The target is a DoxX family protein from Actinomycetes. Its binding site combines a helical surface, bearing both charged and hydrophobic side chains, with neighbouring loops.

Target sequence: MFKTTPAQFAARLFPGLFFLDSGLGKFNADKETADYLQGFASVGMPLATKVDSKTFTKALSIAEIATGAALVAPFVPNRVAGAALTAFSAGFMSLYLRAPGVRKEGSLSPTPDGLALAKDSWILGIGAALLLADSDFNKSKRNR

The binder is a nanobody that starts as: EVQLVESGGGLVQAGGSLRLSCVASGISIEDLPLAWYRQPPGNERDWVATIEGSITAYADSVKGRFTVSRDNAKNTLYLQMNSLEPEDTATYYCWDRKYNIWGQGTLVTVSS

Folding the sequences together gives this model.
């Protein structure tokens, strides 16, 4: 039984494919790549340094694969897929808010270097929309 | 042929400063994810610093002392090392993550 409408699935598919690809690419990362990824993540999430880099990167890989799989599987409820997507995009937004040089001075507007991170807000919006798709709020509004 | 060549290493006394350069040929460093690593004698290679776009990140052991930067016009990645300690003695490598290209390394020796 499908747990999502075609429109909701369309919103899930490409973020899911990107998460699967990203996670699979990290699964067997060497020490140097793992060190790089942990260092980069620590800009937005200082707690990322609490474990060794290979453990951090493997955990991230598994979380990304699981999130991507949940998104592309139409039998996974929107609330599950949306929660996973929102959690990841919140982490990306933490990086956007903390990293130097990605935002114009005194603003939330991106610099050219911050543009990719700013576009991660679109993934946050998709995650929130998926969470709301199964809420009583959205079901009552559909009858209008 | 794509190559990264480090230079600027040498002998320096503790508390001193040194600037390493990594010159790219055959590829533009603009927008590349670049990093510095170091390999102390008899040890494995350790991450030092990363620059990707305007985002920089540093290992805890070098924060506040080292600064990574780049000059796109000269196609060169820099590592400014201040307040050097004997523990900073290592061969320093630059690395391009996108194409997985390493330089040959430059030796930095910090004497007490």
């Amino acid at each position: 039984m499908f747990k999502t409408t075609p429109a909701q699935f369309a919103a899930r598919l490409f973020p899911g494919l990107f998460f699967l690809d990203s996670g699979l690419g990290k699964f067997n990362a060497d020490k140097e790549t793992a060190d790089y990824l942990q260092g980069f993540a620590s800009v937005g999430m200082p707690l990322a340094t609490k474990v060794d880099s290979k453990t951090f990167t493997k955990a991230l890989s598994i979380a990304e694969i699981a999130t991507g799989a949940a998104l592309v599987a139409p039998f996974v409820p929107n609330r599950v897929a949306g929660a996973a997507l929102t959690a990841f995009s919140a982490g990306f937004m933490s990086l956007y808010l903390r990293a130097p040089g990605v935002r114009k001075e005194g603003s939330l507007s991106p610099t050219p270097d911050g543009l990719a991170l700013a576009k991660d807000s679109w993934i946050l919006g998709i995650g929130a929309a998926l969470l709301l798709a199964d809420s009583d709020f959205n079901k009552s509004k559909r009858n209008r | 042929e794509v190559q990264l060549v480090e230079s600027g290493g040498g002998l320096v006394q503790a508390g001193g400063s040194l600037r390493l350069s990594c010159v790219a040929s055959g590829i533009s460093i603009e927008d590349l994810p670049l990093a510095w690593y170091r390999q102390p004698p008899g040890n494995e290679r350790d991450w030092v610093a990363t620059i990707e776009g305007s985002i920089t990140a540093y290992a805890d052991s070098v924060k506040g002392r080292f600064t990574v930067s780049r000059d796109n016009a000269k196609n060169t990645l820099y590592l400014q090392m201040n307040s050097l300690e004997p523990e900073d003695t290592a061969t320093y490598y630059c690395w391009d993550r996108k194409y997985n290209i390493w330089g040959q390394g430059t030796l930095v020796t910090v004497s007490s």

Residues are numbered sequentially along each chain, not by an antibody scheme. All structures and effects on binding described here are computed, not measured in a laboratory.

At the start, the binder's framework meets the target's Lys31, Glu32, Asp35 and Gly39. All three of its variable loops, the CDRs, touch target Tyr36, and CDR2 also reaches target Phe40 and the loops around Gly101 and Asp113. Each mutant is made from, and compared with, the best design so far, called the baseline.

Does S54D, in CDR2, enhance binding to the target?

Prediction: No, it reduces binding. The binder's Ser54 hydrogen-bonds to target Asp113 through both side chain and backbone. Aspartate keeps only the backbone bond and brings two negative charges together, so repulsion probably contributes.

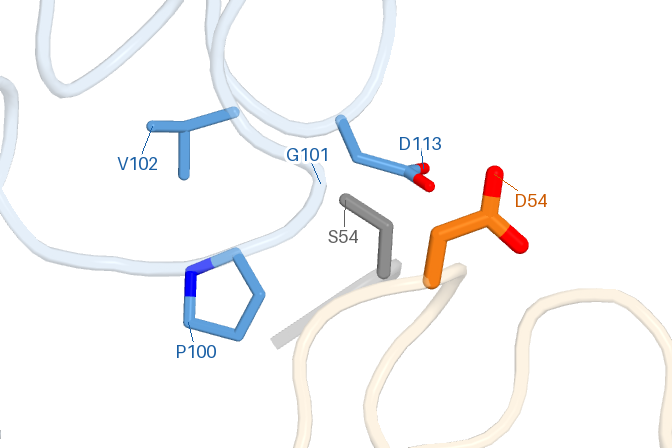
S54D near target Gly101 and Asp113, with the old side chain gray, the new one orange and target residues blue. In every panel, a dashed line is a polar contact in that particular model; only those that persist from model to model count as bonds in the text.

Is A57F, also in CDR2, an improvement on the baseline?

Prediction: Yes, an improvement. Alanine only grazes the target's helical surface, whereas the phenylalanine ring rests against Tyr36, Gly39 and Phe40 there. Glycine has no side chain, which plausibly leaves room for a ring. In the framework, binder Tyr37 also switches its hydrogen bond from target Glu32 to Asp35. A57F joins the baseline.

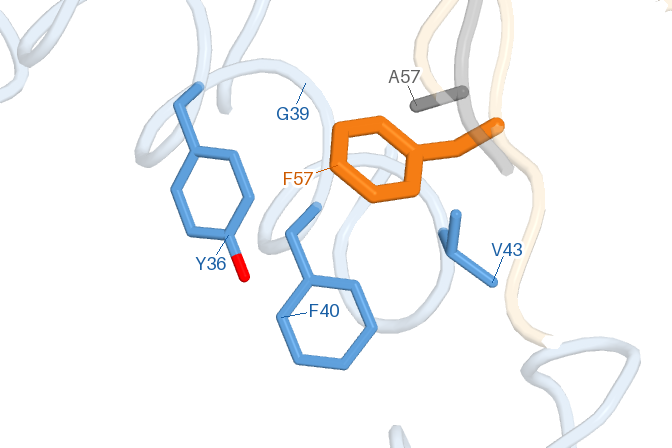
A57F with target Tyr36, Gly39, Phe40 and Val43.

Does G53Y strengthen the binder's hold on the target?

Prediction: No, binding gets weaker. This CDR2 glycine lies just within reach of target Asp113, and tyrosine makes fuller contact with it. That added contact does not explain the decline.

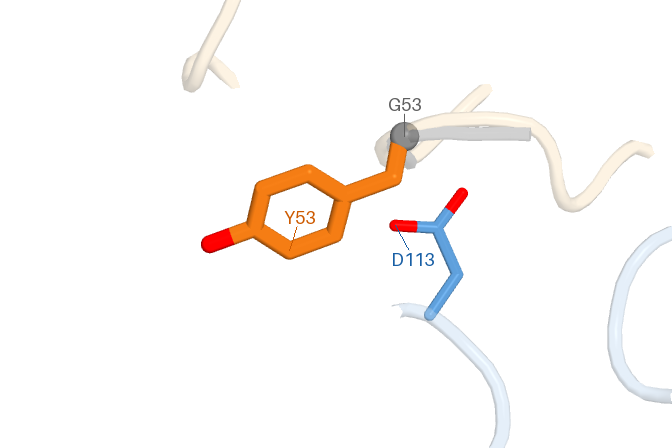
G53Y beside target Asp113.

Would E52R, a charge reversal in CDR2, compromise the binder's hold?

Prediction: Unlikely; the hold probably stays the same. Glutamate and arginine each hydrogen-bond to target Tyr36, suggesting that the sign of the charge matters little here. The baseline keeps Glu52.

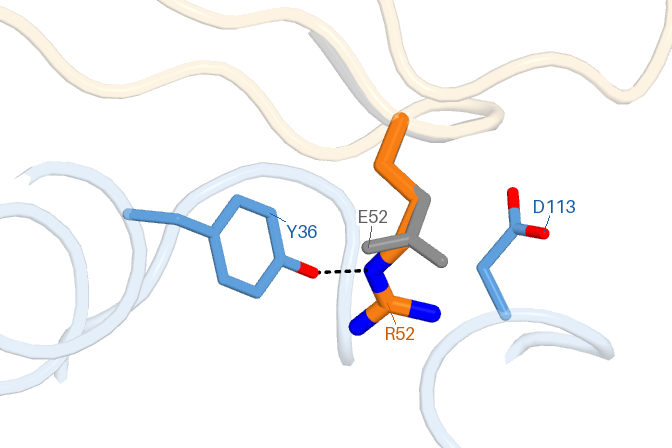
E52R with target Tyr36 and Asp113.

Does the CDR2 mutant I55A enhance binding?

Prediction: No, it greatly reduces binding. The binder's Ile55 nestles among target Phe40, Gly101, Val102 and Asp113, spanning helix and loops. With alanine, no reliable bound arrangement emerges, perhaps because a methyl group cannot fill that space.

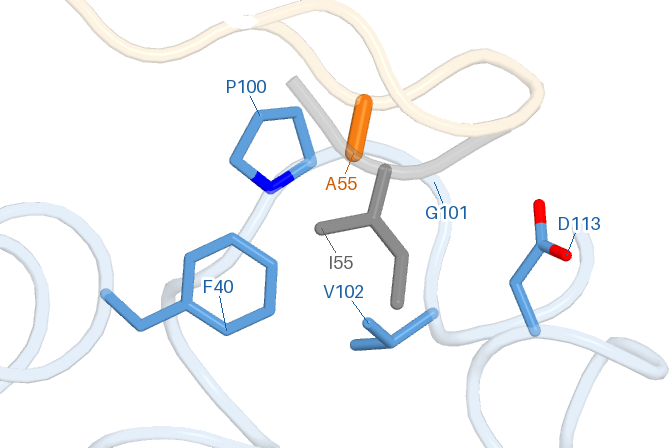
I55A among target Phe40, Gly101, Val102 and Asp113.

Would you expect R97S, in CDR3, to improve on the baseline?

Prediction: No, the two are roughly equal. The binder's Arg97 lies against target Tyr36, while serine finds no lasting partner. The arginine contact therefore seems to add little, though it stays in the baseline.

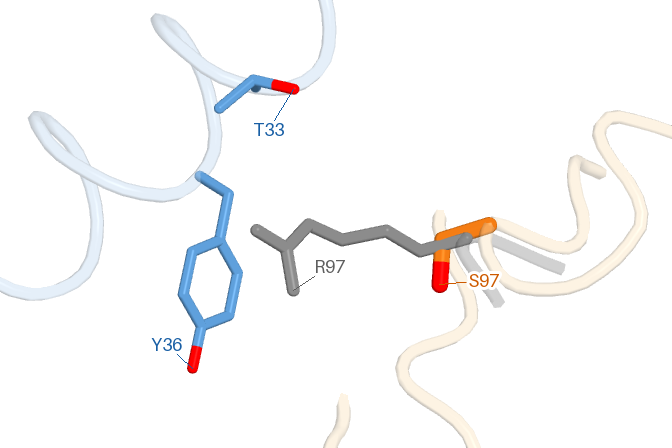
R97S near target Thr33 and Tyr36.

Does G53R strengthen the binder's grip?

Prediction: No, binding stays roughly where it was. Where glycine only brushes target Asp113, arginine leans on it and forms a salt bridge. The cost of ordering a long side chain and stripping water from the charges may cancel the benefit. The binder keeps Gly53.

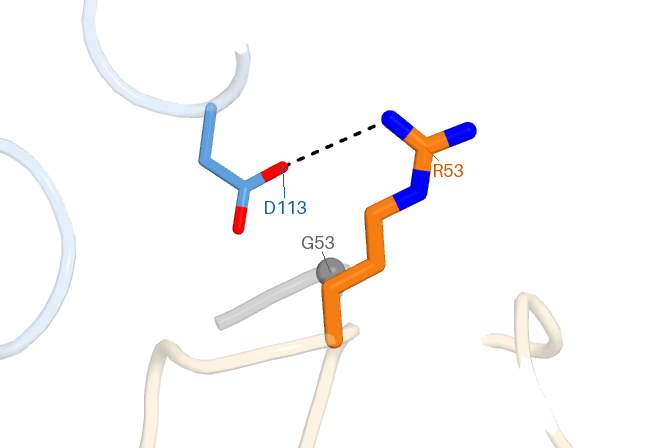
G53R beside target Asp113.

Is F57H likely to compromise the hold on the target?

Prediction: Yes, severely. Phenylalanine covers target Tyr36, Gly39 and Phe40, but the histidine mutant cannot be placed on the target with confidence. A smaller, more polar ring appears to be a poor match for this hydrophobic patch.

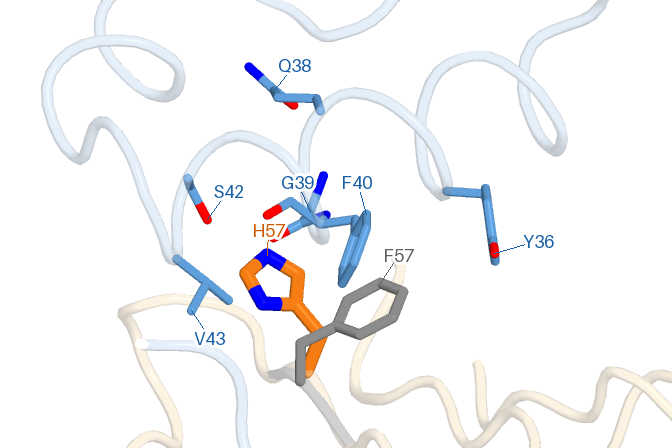
F57H laid onto the baseline's pose, near target Tyr36, Gly39 and Phe40.

Does I55K+R97V, which alters both CDR2 and CDR3, enhance binding?

Prediction: No, it sharply reduces binding. Lysine puts a charge where isoleucine meets target Phe40 and Val102, and valine replaces the arginine against target Tyr36. The resulting complex is too uncertain to read contacts from, and this mutant cannot separate the two edits.

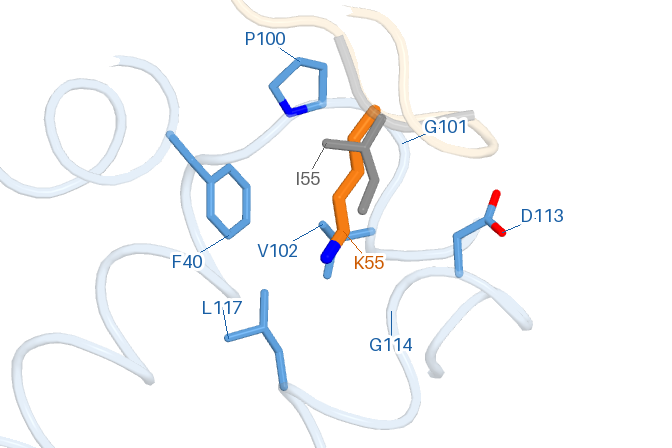
I55K laid onto the baseline's pose, near target Phe40, Val102 and Asp113.

Is R97V alone an improvement on the baseline?

Prediction: No, a large step backward, again without a dependable pose. Losing arginine's contact with target Tyr36 is an unlikely cause, since serine loses it harmlessly. Valine branches at its beta carbon, right beside the backbone, and that shape may disturb CDR3.

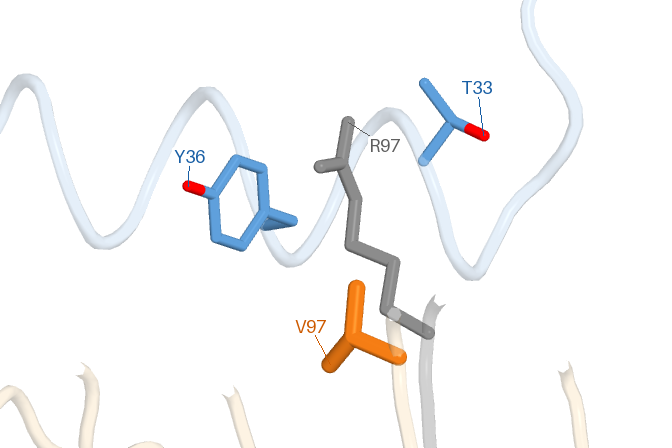
R97V near target Thr33 and Tyr36.

Does F57V strengthen how the binder holds on?

Prediction: No, binding gets weaker. Valine touches target Gly39 and Val43 but gives up the ring's contacts with Tyr36 and Phe40. Binder Tyr37 also slips back from target Asp35 to Glu32, and binder Asp46 gains a salt bridge to target Lys31. Hydrophobic character seems insufficient at position 57 without the ring's reach.

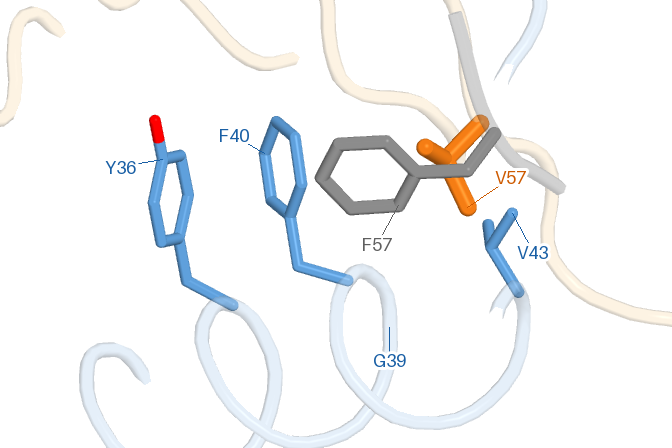
F57V with target Tyr36, Gly39, Phe40 and Val43.

Would N100K, in CDR3, compromise the binder's grip?

Prediction: Unlikely; the hold would probably tighten. Asparagine has no consistent partner on the target, while the longer, positively charged lysine forms a salt bridge with target Asp30. This extra anchor on a loop is the likely source of the gain, and N100K is carried forward.

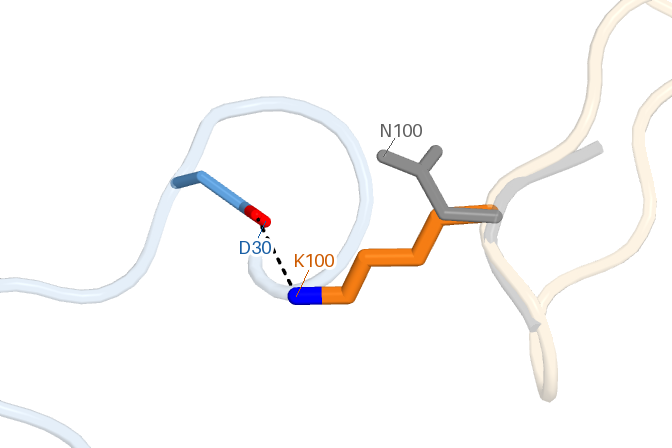
N100K beside target Asp30.

Does the S54T mutant enhance binding?

Prediction: No, binding is essentially unaltered. Threonine retains a hydroxyl and preserves serine's hydrogen bonds to target Asp113 and the backbone of target Gly101. Its added packing against that glycine brings no clear benefit, so the binder keeps Ser54.

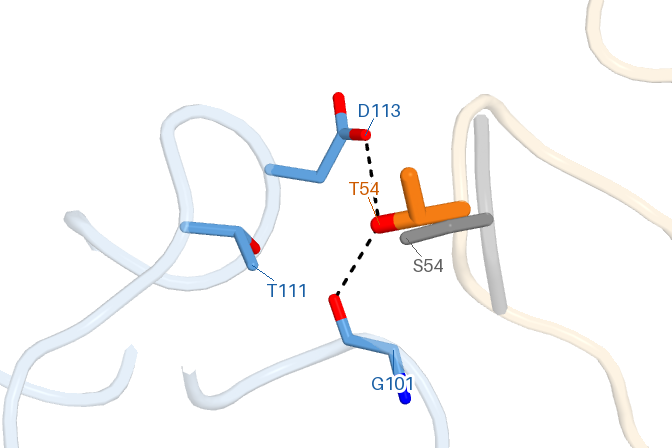
S54T with target Gly101, Thr111 and Asp113.

Would you expect E52R+R97Y to improve on the baseline?

Prediction: Yes, an improvement. Binder Tyr97 lies against both Glu32 and Tyr36 of the target, where arginine met only the latter. Binder Arg52 loses glutamate's hydrogen bond to target Tyr36 and hardly engages the surface. Since E52R alone is neutral on an earlier baseline, the tyrosine is the likelier contributor, although it is not tested separately. Both edits enter the baseline.

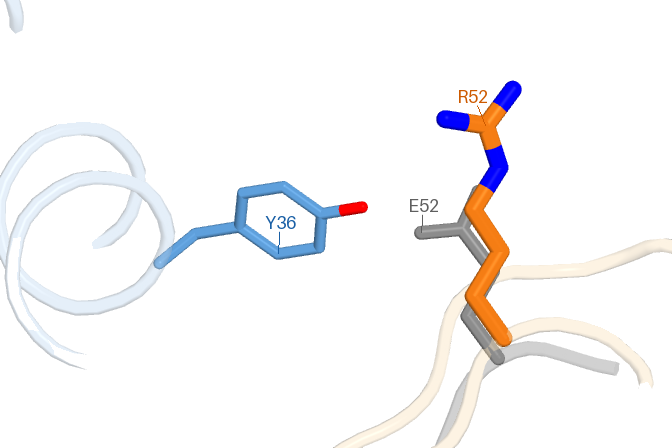
E52R beside target Tyr36.

Does R52Q+Y97I strengthen the hold on the target?

Prediction: No, binding gets much weaker. Glutamine restores a hydrogen bond to target Tyr36, while isoleucine touches that same residue but loses target Glu32. Isoleucine is beta-branched like valine, which makes it a suspect, but either edit could contribute.

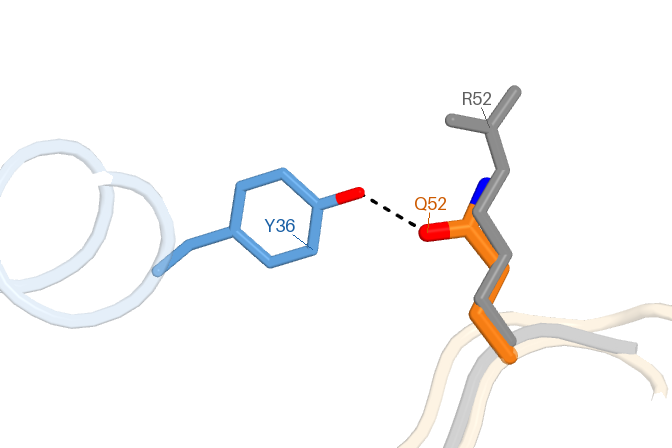
R52Q beside target Tyr36.

Would Y97F loosen the binder's hold?

Prediction: Unlikely; the hold probably stays the same. Phenylalanine meets target Glu32 and Tyr36 just as tyrosine does, implying that the ring matters more than the hydroxyl. The baseline retains Tyr97.

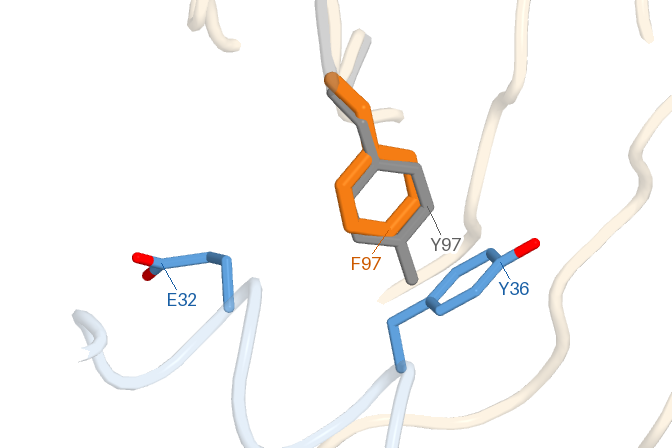
Y97F with target Glu32 and Tyr36.

Does I55R enhance binding to the target?

Prediction: No, it reduces binding. Arginine still reaches target Phe40 and Val102, perhaps through its hydrocarbon stem, but loses isoleucine's contacts with target Gly101 and Asp113. It forms no salt bridge with that aspartate, so a nearby opposite charge does not guarantee a pairing.

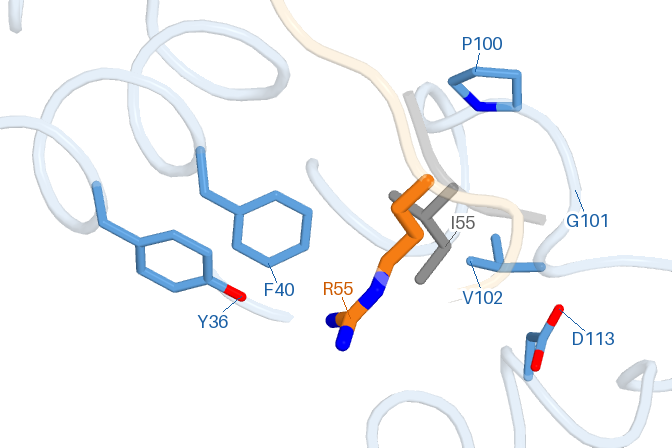
I55R among target Phe40, Gly101, Val102 and Asp113.

Is Y97V an improvement on the baseline?

Prediction: No, a large step backward. Valine keeps contact with target Tyr36 but not Glu32, and over in CDR2, binder Ile55 parts from target Asp113. Valine thus fares badly in place of either arginine or tyrosine, supporting the idea that beta branching is unwelcome here.

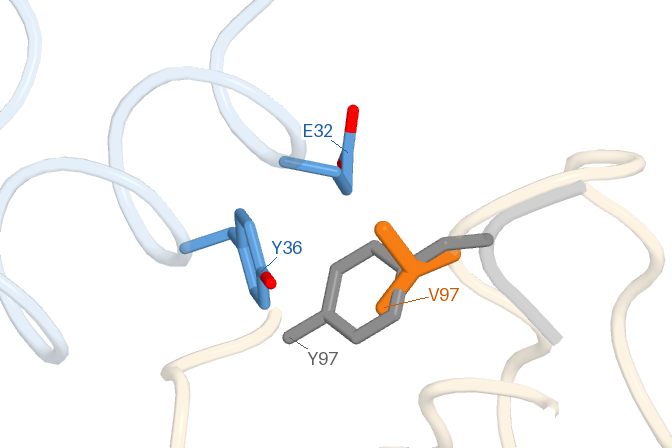
Y97V with target Glu32 and Tyr36.

The best design overall is E52R+A57F+R97Y+N100K. It is predicted to bind far better than the starting nanobody, and its interface is modelled with confidence.

Final sequence: EVQLVESGGGLVQAGGSLRLSCVASGISIEDLPLAWYRQPPGNERDWVATIRGSITFYADSVKGRFTVSRDNAKNTLYLQMNSLEPEDTATYYCWDYKYKIWGQGTLVTVSS

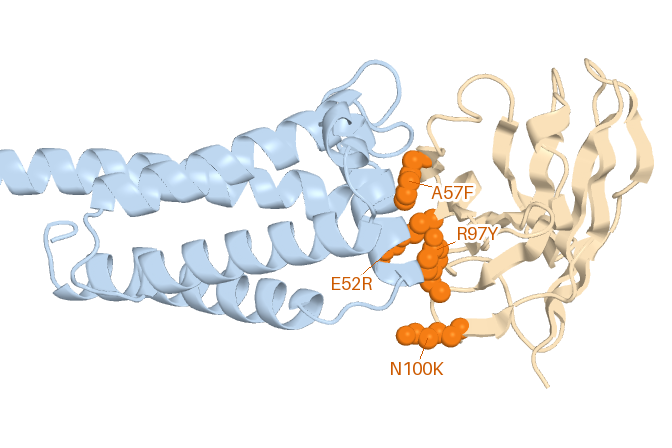
The whole final complex, with the target pale blue, the binder pale orange and side chains that differ from the start as orange spheres.

Against this target, the predictions favor a hydrophobic centre in CDR2. That means phenylalanine at binder position 57, over target Tyr36, Gly39 and Phe40, and isoleucine at 55, between target Phe40 and the loops. In CDR3, they favor tyrosine or phenylalanine at 97, against target Glu32 and Tyr36.

Around that centre, they favor a small hydroxyl side chain, serine or threonine, at binder position 54 for hydrogen bonds to target Gly101 and Asp113, and lysine at 100 to pair with target Asp30. Binder position 52 accepts glutamate or arginine, and glycine suffices at 53. The framework's Tyr37, Arg45 and Trp47 also meet the helical surface, though their importance is untested.

The binder changes to avoid, according to the predictions, are a negative charge at 54, a very small or positively charged residue at 55, a smaller or more polar residue at 57, tyrosine at 53, and valine or probably isoleucine at 97.